The target is the zinc-dependent sulfurtransferase SufU.

Target sequence: MNDLRDLYQEVLLDHSKRPRNFGVLADADHQAVGHNPLCGDKVVVYLRMDGDRIADIRFQGQGCAVSQASASMMTESVKGKTRAEAEALFKRFHELLTGTAGPETVSELGKLAIFAGVRKYPVRVKCATLAWHTLHAALARKAETVSTE

Starting minibinder sequence: SDRRERYLDLMLDAYMMVLRESGYDNFSDEEYLEFLTKTAKKNLSDKFTDEEIEERAKYFIEKMNQ

Here is the predicted structure of the unmutated complex.
Amino acid sequence: MNDLRDLYQEVLLDHSKRPRNFGVLADADHQAVGHNPLCGDKVVVYLRMDGDRIADIRFQGQGCAVSQASASMMTESVKGKTRAEAEALFKRFHELLTGTAGPETVSELGKLAIFAGVRKYPVRVKCATLAWHTLHAALARKAETVSTE
Amino acid sequence: SDRRERYLDLMLDAYMMVLRESGYDNFSDEEYLEFLTKTAKKNLSDKFTDEEIEERAKYFIEKMNQ
């Protein structure tokens, strides 16, 4: 139990140093750019949609370990999901970050539950949500820049 | 499998931490065990068998009470 904070840091570092789905998606049909002026984080989300499903997703950007890990884990979590399922997952993630997550929300978040600790740090909450706001924008429209200002 | 086991332990702790910090800190050990196993089976079945999950969740609850 006493070593579990180090394990959380290890998972966050793994995803920030070895991000999944990182890079440009050459056949993307939706994309958006997100920017967090508070910490200077920037993310680009690329989507290839198959009807209402996210067939493939990639991201690029740089920023703090929290924003990079969140983007990496977000792409793993929403690949293959419908627009509605991805938006529902974002809503549950927001519940986690506001301290209102019950057992069902924790169960639905799965590995994203590791982000619970950031809710103590308001600046880090912005970092954790940047990729998700950018995904929301990408789902709604093509080639548009998003800001979390 | 030490790396796999650490990953499962990390996820069980994350589930427990979120639940308890959200105000659900009055469950019995049996209720926590049920929550952990159900949640892990739902979310980690592509990486762990039901038996692996049940065994580690029981160990986690036992260790939490030491």

Every structure and every binding effect described here is computed; none has been measured.

Q: The first candidate carries p.Tyr15Ser in the binder's first helix and p.Phe35Tyr in its second. The model of the starting design places the binder on the target without confidence, so no contacts can be assigned to the old residues. Do these mutations help?

A: This candidate ranks worse, and the starting design stays the best design so far. Its placement is still uncertain, so the contacts cannot explain the result. Both mutations do make an aromatic position more polar, which may matter.

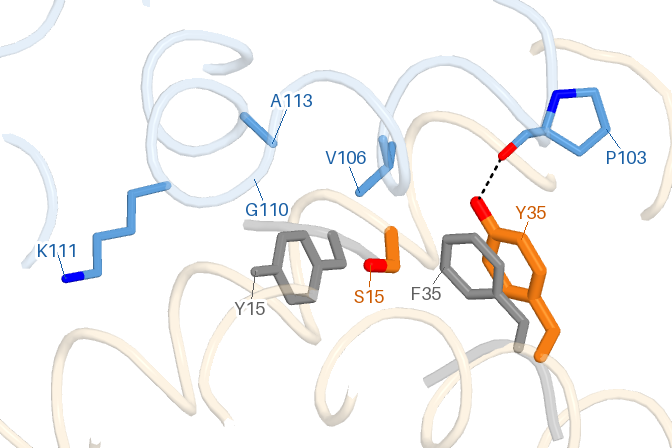
Close-up of p.Phe35Tyr and p.Tyr15Ser near the target's Pro103, Val106 and Gly110, with the old side chains gray, the new ones orange and the target's residues blue. Dashes in these pictures mark polar contacts in a single prediction; the text goes by what most predictions agree on, which may be fewer bonds.

Q: Next, the starting design receives p.Glu21Asp in the first helix and p.Lys42Arg in the second. Again, no reliable contacts are known for the old residues. What changes?

A: Almost nothing: the predicted effect is neutral, and neither mutation is kept. The placement remains unreliable. Each mutation preserves its residue's charge, which may be why so little happens.

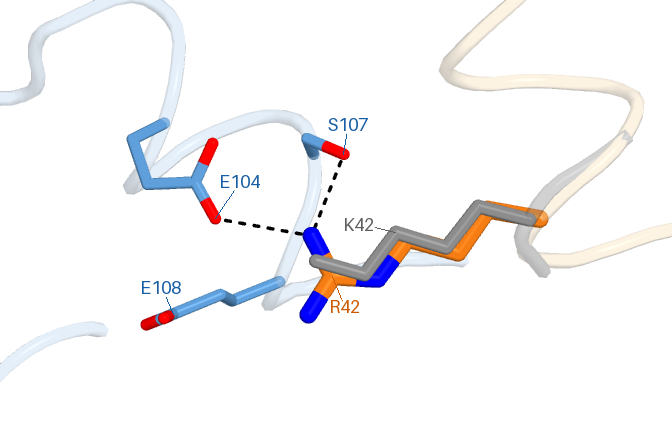
Close-up of p.Lys42Arg near the target's Glu104, Ser107 and Glu108.

Q: A candidate made from the starting design carries p.Tyr15Trp and p.Ser22Asn, both in the first helix. The old residues still have no dependable contacts. Stronger or weaker?

A: It is expected to be a much stronger binder and becomes the best design so far. The model now places the binder confidently. Trp15 lies against the target's Val106 and Gly110 and hydrogen-bonds to the backbone of Gly110; Asn22 touches Gly99 and hydrogen-bonds to the backbone of Ala101. A large aromatic and a polar amide plausibly suit these spots, though their shares cannot be separated.

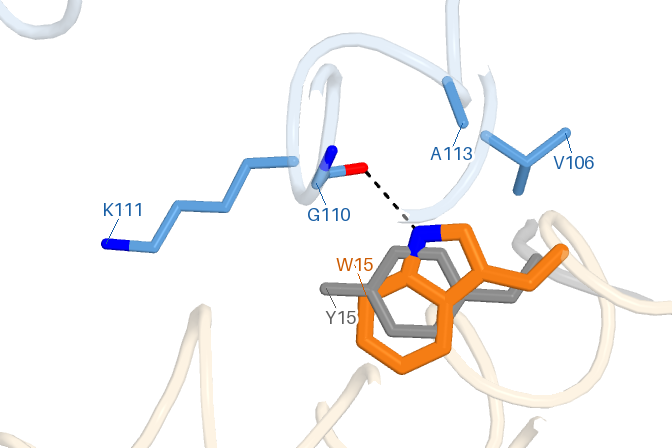
Close-up of p.Tyr15Trp near the target's Val106, Gly110, Lys111 and Ala113.

Q: Now p.Leu10Met and p.Trp15Leu enter the first helix. Leu10 rests on the target's Leu7, while Trp15 holds Val106 and Gly110 as just described. What follows?

A: A large predicted loss, so the best design so far stands. The confident placement disappears, leaving no new contacts to read. Leucine cannot hydrogen-bond through its side chain as tryptophan can, a likely part of the problem.

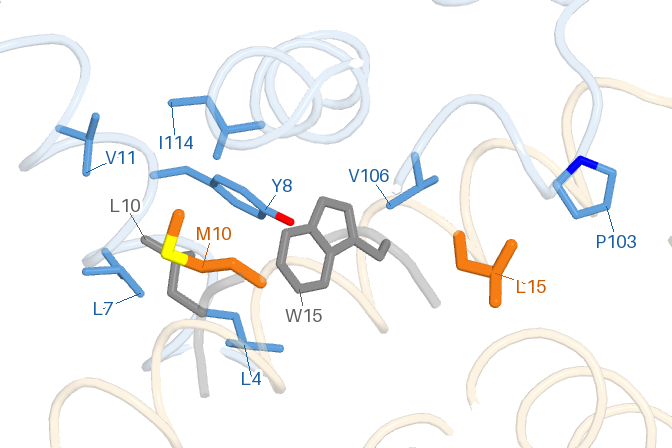
Close-up of p.Leu10Met and p.Trp15Leu near the target's Leu7, Val106 and Ile114.

Q: Four mutations come together: p.Tyr7Glu and p.Leu10Ile in the first helix, p.Phe35Trp and p.Asn43Trp in the second. On the target, Tyr7 lightly touches Val11 and Lys111, Leu10 meets Leu7, and Phe35 covers Pro103 and Val106. Asn43 touches Gly110 and hydrogen-bonds to the backbone of Ser107. Is the set an improvement?

A: No, this candidate ranks worse and is set aside. Yet Glu7 forms a salt bridge with Lys111, Ile10 keeps Leu7, and Trp35 adds Ser107 and a hydrogen bond to the backbone of Pro103. Trp43 keeps its hydrogen bond and adds Glu108, which the binder's Lys42 no longer touches. The contacts do not explain the loss.

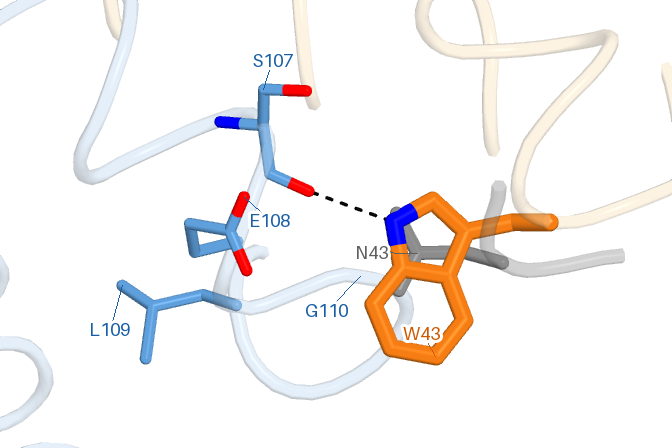
Close-up of p.Asn43Trp near the target's Ser107, Glu108 and Gly110.

Q: One mutation stands alone: p.Asp2Thr, in the loop at the binder's start. Asp2 has no steady contact with the target. Can it matter?

A: The predicted effect is positive, and Thr2 is carried forward. Thr2 has no steady contact either, so the interface offers no explanation.

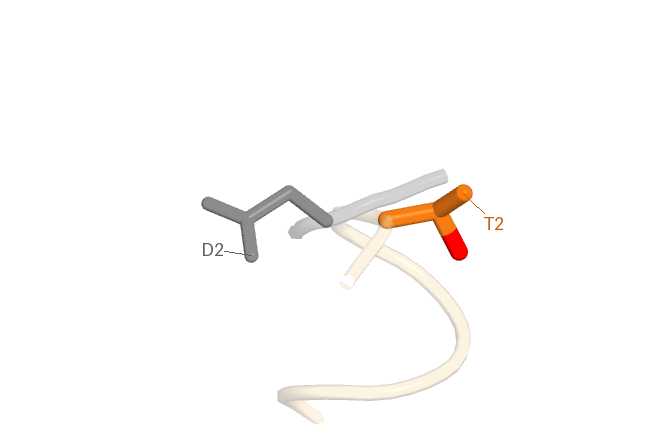
Close-up of p.Asp2Thr, with no target residue close enough to be drawn.

Q: Another single mutation, p.Leu19Ile, falls in the first helix, where Leu19 rests on the target's Pro103 and Val106. Does the swap register?

A: Hardly; the candidate ranks about level, and Leu19 stays. Ile19 touches the same two residues, as might be expected from a nonpolar side chain of equal size.

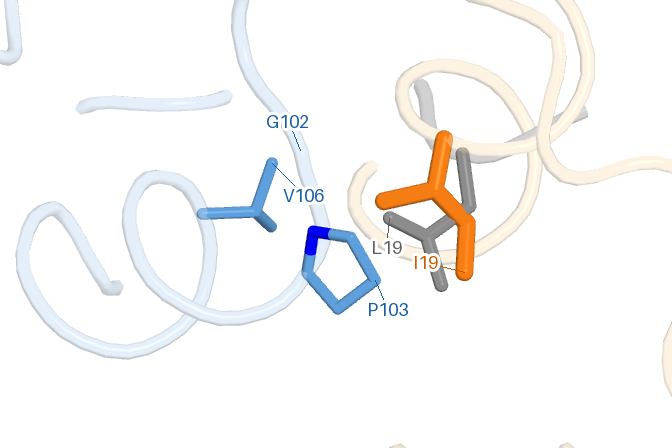
Close-up of p.Leu19Ile near the target's Gly102, Pro103 and Val106.

Q: Consider p.Ala14Tyr and p.Met17Phe in the first helix, p.Asn43Tyr in the second and p.Leu44Met in the loop after it. Ala14 grazes the target's Leu4 and Leu7, Met17 covers Met1 and Leu4, Asn43 holds Ser107 and Gly110, and Leu44 lies on Lys111. What is the verdict?

A: This is expected to be a much weaker binder, and all four mutations are dropped. Tyr14 gains Ala113 and Ile114, and Tyr43 also hydrogen-bonds to the backbone of Glu108. Against that, Phe17 loses Met1, Met44 loses Lys111, and Lys42 and Val18 give up contacts nearby. The bulkier side chains may disturb their neighbors, but no single culprit can be named.

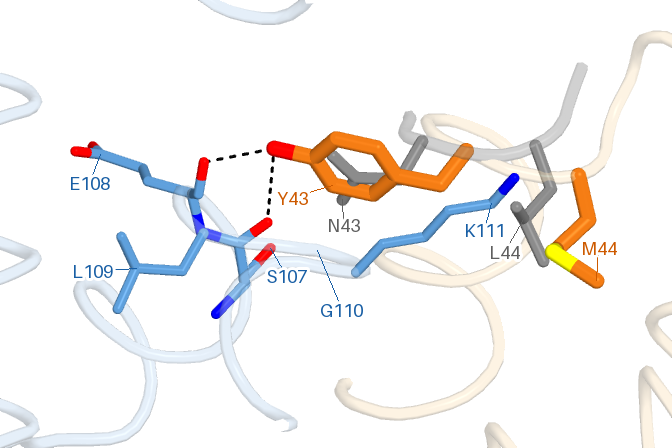
Close-up of p.Asn43Tyr and p.Leu44Met near the target's Ser107, Glu108, Gly110 and Lys111.

Q: In the first helix, p.Asp13Phe and p.Val18Thr arrive together. Asp13 sits close to the target's Asp3, which has the same charge; Val18 touches Leu96 and Val106. Gain or loss?

A: A predicted gain, and both are carried forward. Phe13 makes no steady contact here, and Thr18 keeps only Val106. Removing the repulsion between two acids is a plausible benefit, but the pair was not tested separately.

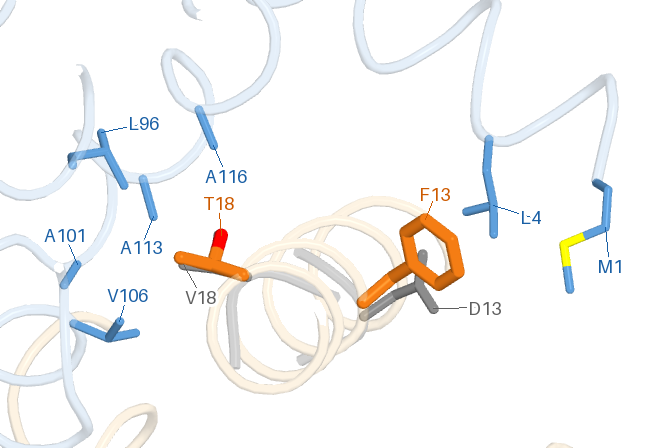
Close-up of p.Val18Thr and p.Asp13Phe near the target's Met1, Leu4, Leu96 and Val106.

Q: The next candidate has p.Leu12Phe and p.Met16Tyr in the first helix, p.Phe27Trp in the following loop and p.Lys47Glu in a later loop. Leu12 and Met16 have no steady contact, Phe27 rests on the target's Pro103, and Lys47 slightly touches Lys111. How does it fare?

A: It ranks better and becomes the best design so far. Phe12 and Tyr16 still lack steady contacts, and Trp27 keeps Pro103. Glu47 forms a salt bridge with Lys111, replacing like charges with opposite ones. That may contribute, but the four mutations cannot be told apart.

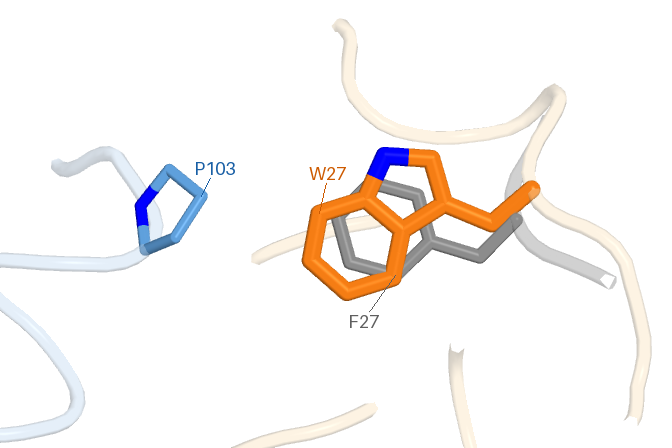
Close-up of p.Phe27Trp near the target's Pro103.

Q: Here p.Tyr7Pro enters the first helix and p.Leu44His the loop after the second. Tyr7 covers the target's Val11, and Leu44 lies on Lys111. Which way does the ranking move?

A: Downward: a predicted loss, with neither mutation kept. Pro7 has no steady contact, while His44 still touches Lys111. Proline tends to disrupt helices and lacks tyrosine's aromatic ring, so it is a reasonable suspect.

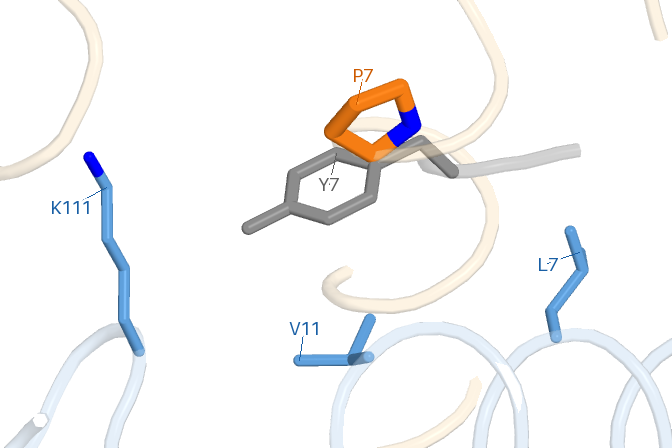
Close-up of p.Tyr7Pro near the target's Leu7, Val11 and Lys111.

Q: Two first-helix mutations follow, p.Leu10Glu and p.Thr18Ile. Leu10 now touches the target's Leu7, Tyr8 and Ile114; Thr18 touches Val106. Does the pair pay off?

A: The predicted effect is negative, and the best design so far is unchanged. Glu10 keeps only Leu7 and comes close to the target's own Glu10, a likely repulsion. Ile18 gains Leu96, Ala113 and Ala116, which evidently does not rescue the candidate.

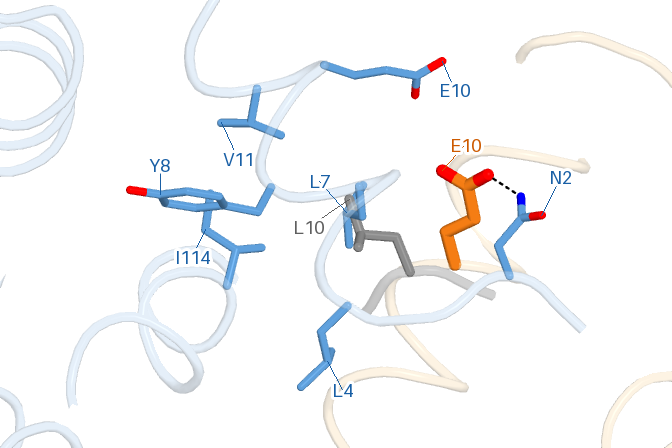
Close-up of p.Leu10Glu near the target's Leu7, Tyr8, Glu10 and Ile114.

Q: Position 18 changes again, with p.Thr18Leu, alongside p.Tyr24Arg in the loop after the first helix. Thr18 touches the target's Val106, and Tyr24 covers Gly102 and Pro103. Better this time?

A: It is expected to be a weaker binder, so Thr18 and Tyr24 remain. Leu18 also gains Leu96, Ala113 and Ala116, but Arg24 keeps only Pro103 and the binder's Asn22 loses Gly99. Trading an aromatic ring for a charge may hurt at position 24.

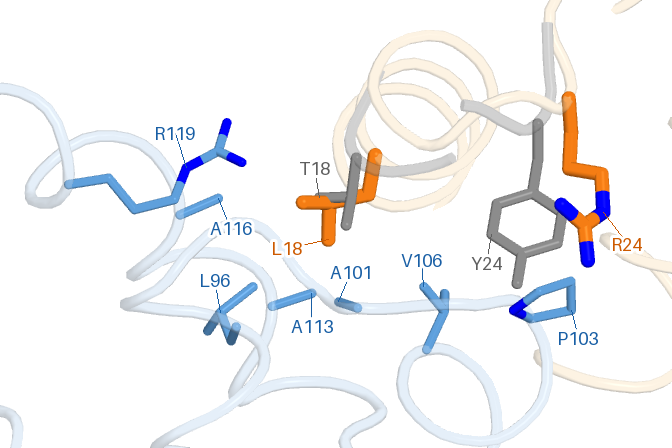
Close-up of p.Thr18Leu and p.Tyr24Arg near the target's Leu96, Pro103, Val106 and Ala116.

Q: What if p.Met11Phe in the first helix joins p.Phe35Leu in the second? Met11 covers the target's Lys111 and Ile114; Phe35 covers Pro103, Val106 and Ser107.

A: The candidate ranks worse and goes no further. Phe11 keeps both contacts, whereas Leu35 only grazes Pro103 and Val106. The smaller, nonaromatic side chain at position 35 probably covers less, although Phe11 may also play a part.

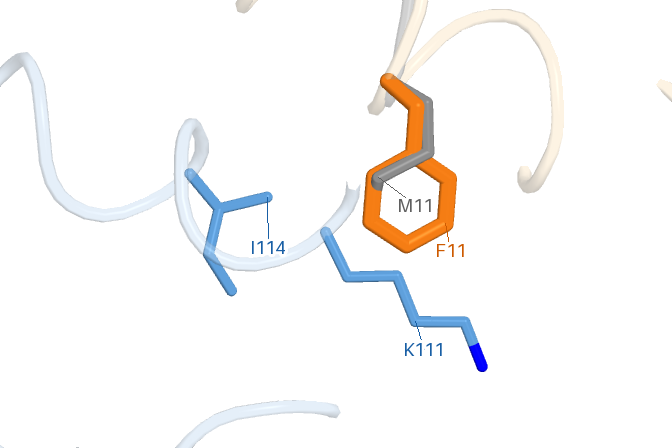
Close-up of p.Met11Phe near the target's Lys111 and Ile114.

Q: A candidate combines p.Leu19Phe in the first helix with p.Leu44His in the loop. Leu19 rests on the target's Pro103, and Leu44 on Lys111. What does the larger ring bring?

A: A large predicted loss; both leucines stay. Phe19 touches Gly102, Pro103 and Val106, but His44 makes only slight contact with Lys111, and Glu47 loses its salt bridge there. Phenylalanine's extra bulk may push neighbors aside, though the mutations are not separated.

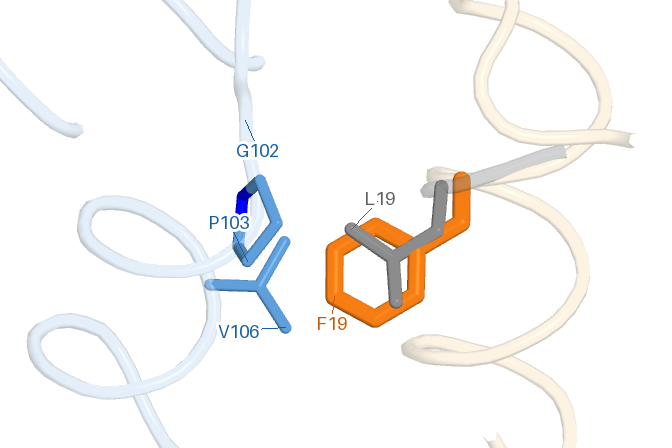
Close-up of p.Leu19Phe near the target's Gly102, Pro103 and Val106.

Q: Alone, p.Arg3Lys alters the start of the first helix, where Arg3 forms a salt bridge with the target's Glu10. Is lysine as good?

A: Apparently so: the ranking is about the same, and Arg3 is retained. Lys3 makes the same salt bridge, consistent with its equal charge. The binder's Glu21 loses its salt bridge with Arg119, without visible cost.

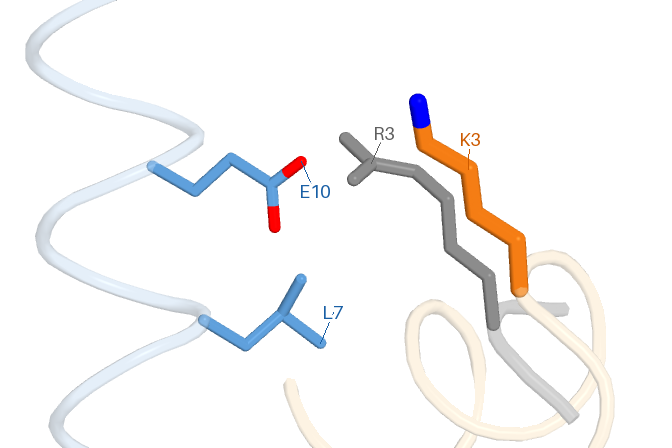
Close-up of p.Arg3Lys near the target's Leu7 and Glu10.

Q: Finally, p.Phe13Asn in the first helix meets p.Glu47Lys in the late loop. Phe13 now covers the target's Met1 and Leu4, and Glu47 pairs with Lys111. How much do they matter?

A: Little, it seems: the predicted effect is close to zero, and neither is adopted. Asn13 keeps Leu4 but loses Met1, and Lys47 only brushes Lys111. Neither the larger ring nor that salt bridge looks essential.

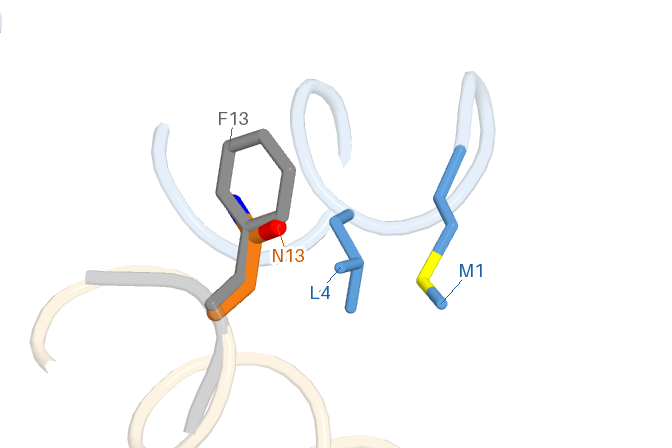
Close-up of p.Phe13Asn near the target's Met1 and Leu4.

The best design overall is therefore the one that gained p.Leu12Phe, p.Met16Tyr, p.Phe27Trp and p.Lys47Glu on top of the earlier accepted mutations. It is predicted to bind far better than the start, with a confidently modelled interface.

Final binder sequence: STRRERYLDLMFFAWYMTLRENGYDNWSDEEYLEFLTKTAKKNLSDEFTDEEIEERAKYFIEKMNQ

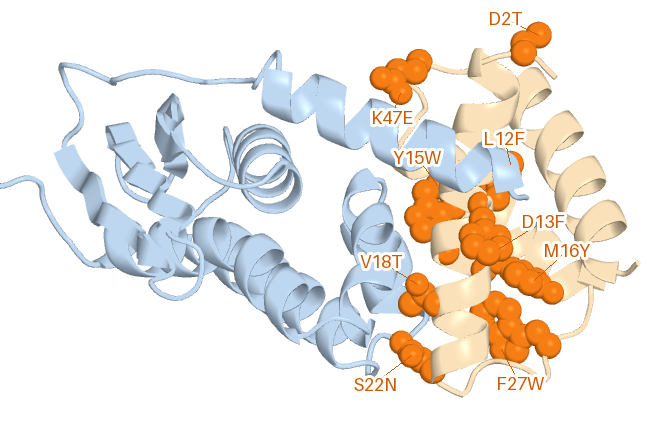
The whole final complex, with the target pale blue, the binder pale orange and the side chains that differ from the start shown as orange spheres.

What does this target want from a binder? The predictions favor a first helix that carries most of the interface, supported by the second helix and nearby loops. Position 15 favors tryptophan, against Val106 and Gly110; serine and leucine there both came with losses. Position 10 favors leucine beside Leu7, Tyr8 and Ile114, and an acid near the target's Glu10 is best avoided. Position 35 favors phenylalanine over Pro103, Val106 and Ser107, since tyrosine, tryptophan and leucine all appeared in weaker candidates. Most of these changes came in combination, so the preferences are tentative.

Asparagine at positions 22 and 43 can reach the target's backbone, and larger aromatics at 43 accompanied losses. Position 3 wants a positive charge for Glu10, from arginine or lysine. Position 19 accepts leucine or isoleucine, while phenylalanine there is doubtful. Threonine at 18 outlasted isoleucine and leucine, again only in combinations. Near Asp3, position 13 seems better without an acid, and position 47 tolerates either charge. Threonine at position 2 helps for reasons the contacts do not show.

The broadest caution is that added contacts do not guarantee a better prediction: several candidates gained them and still ranked worse.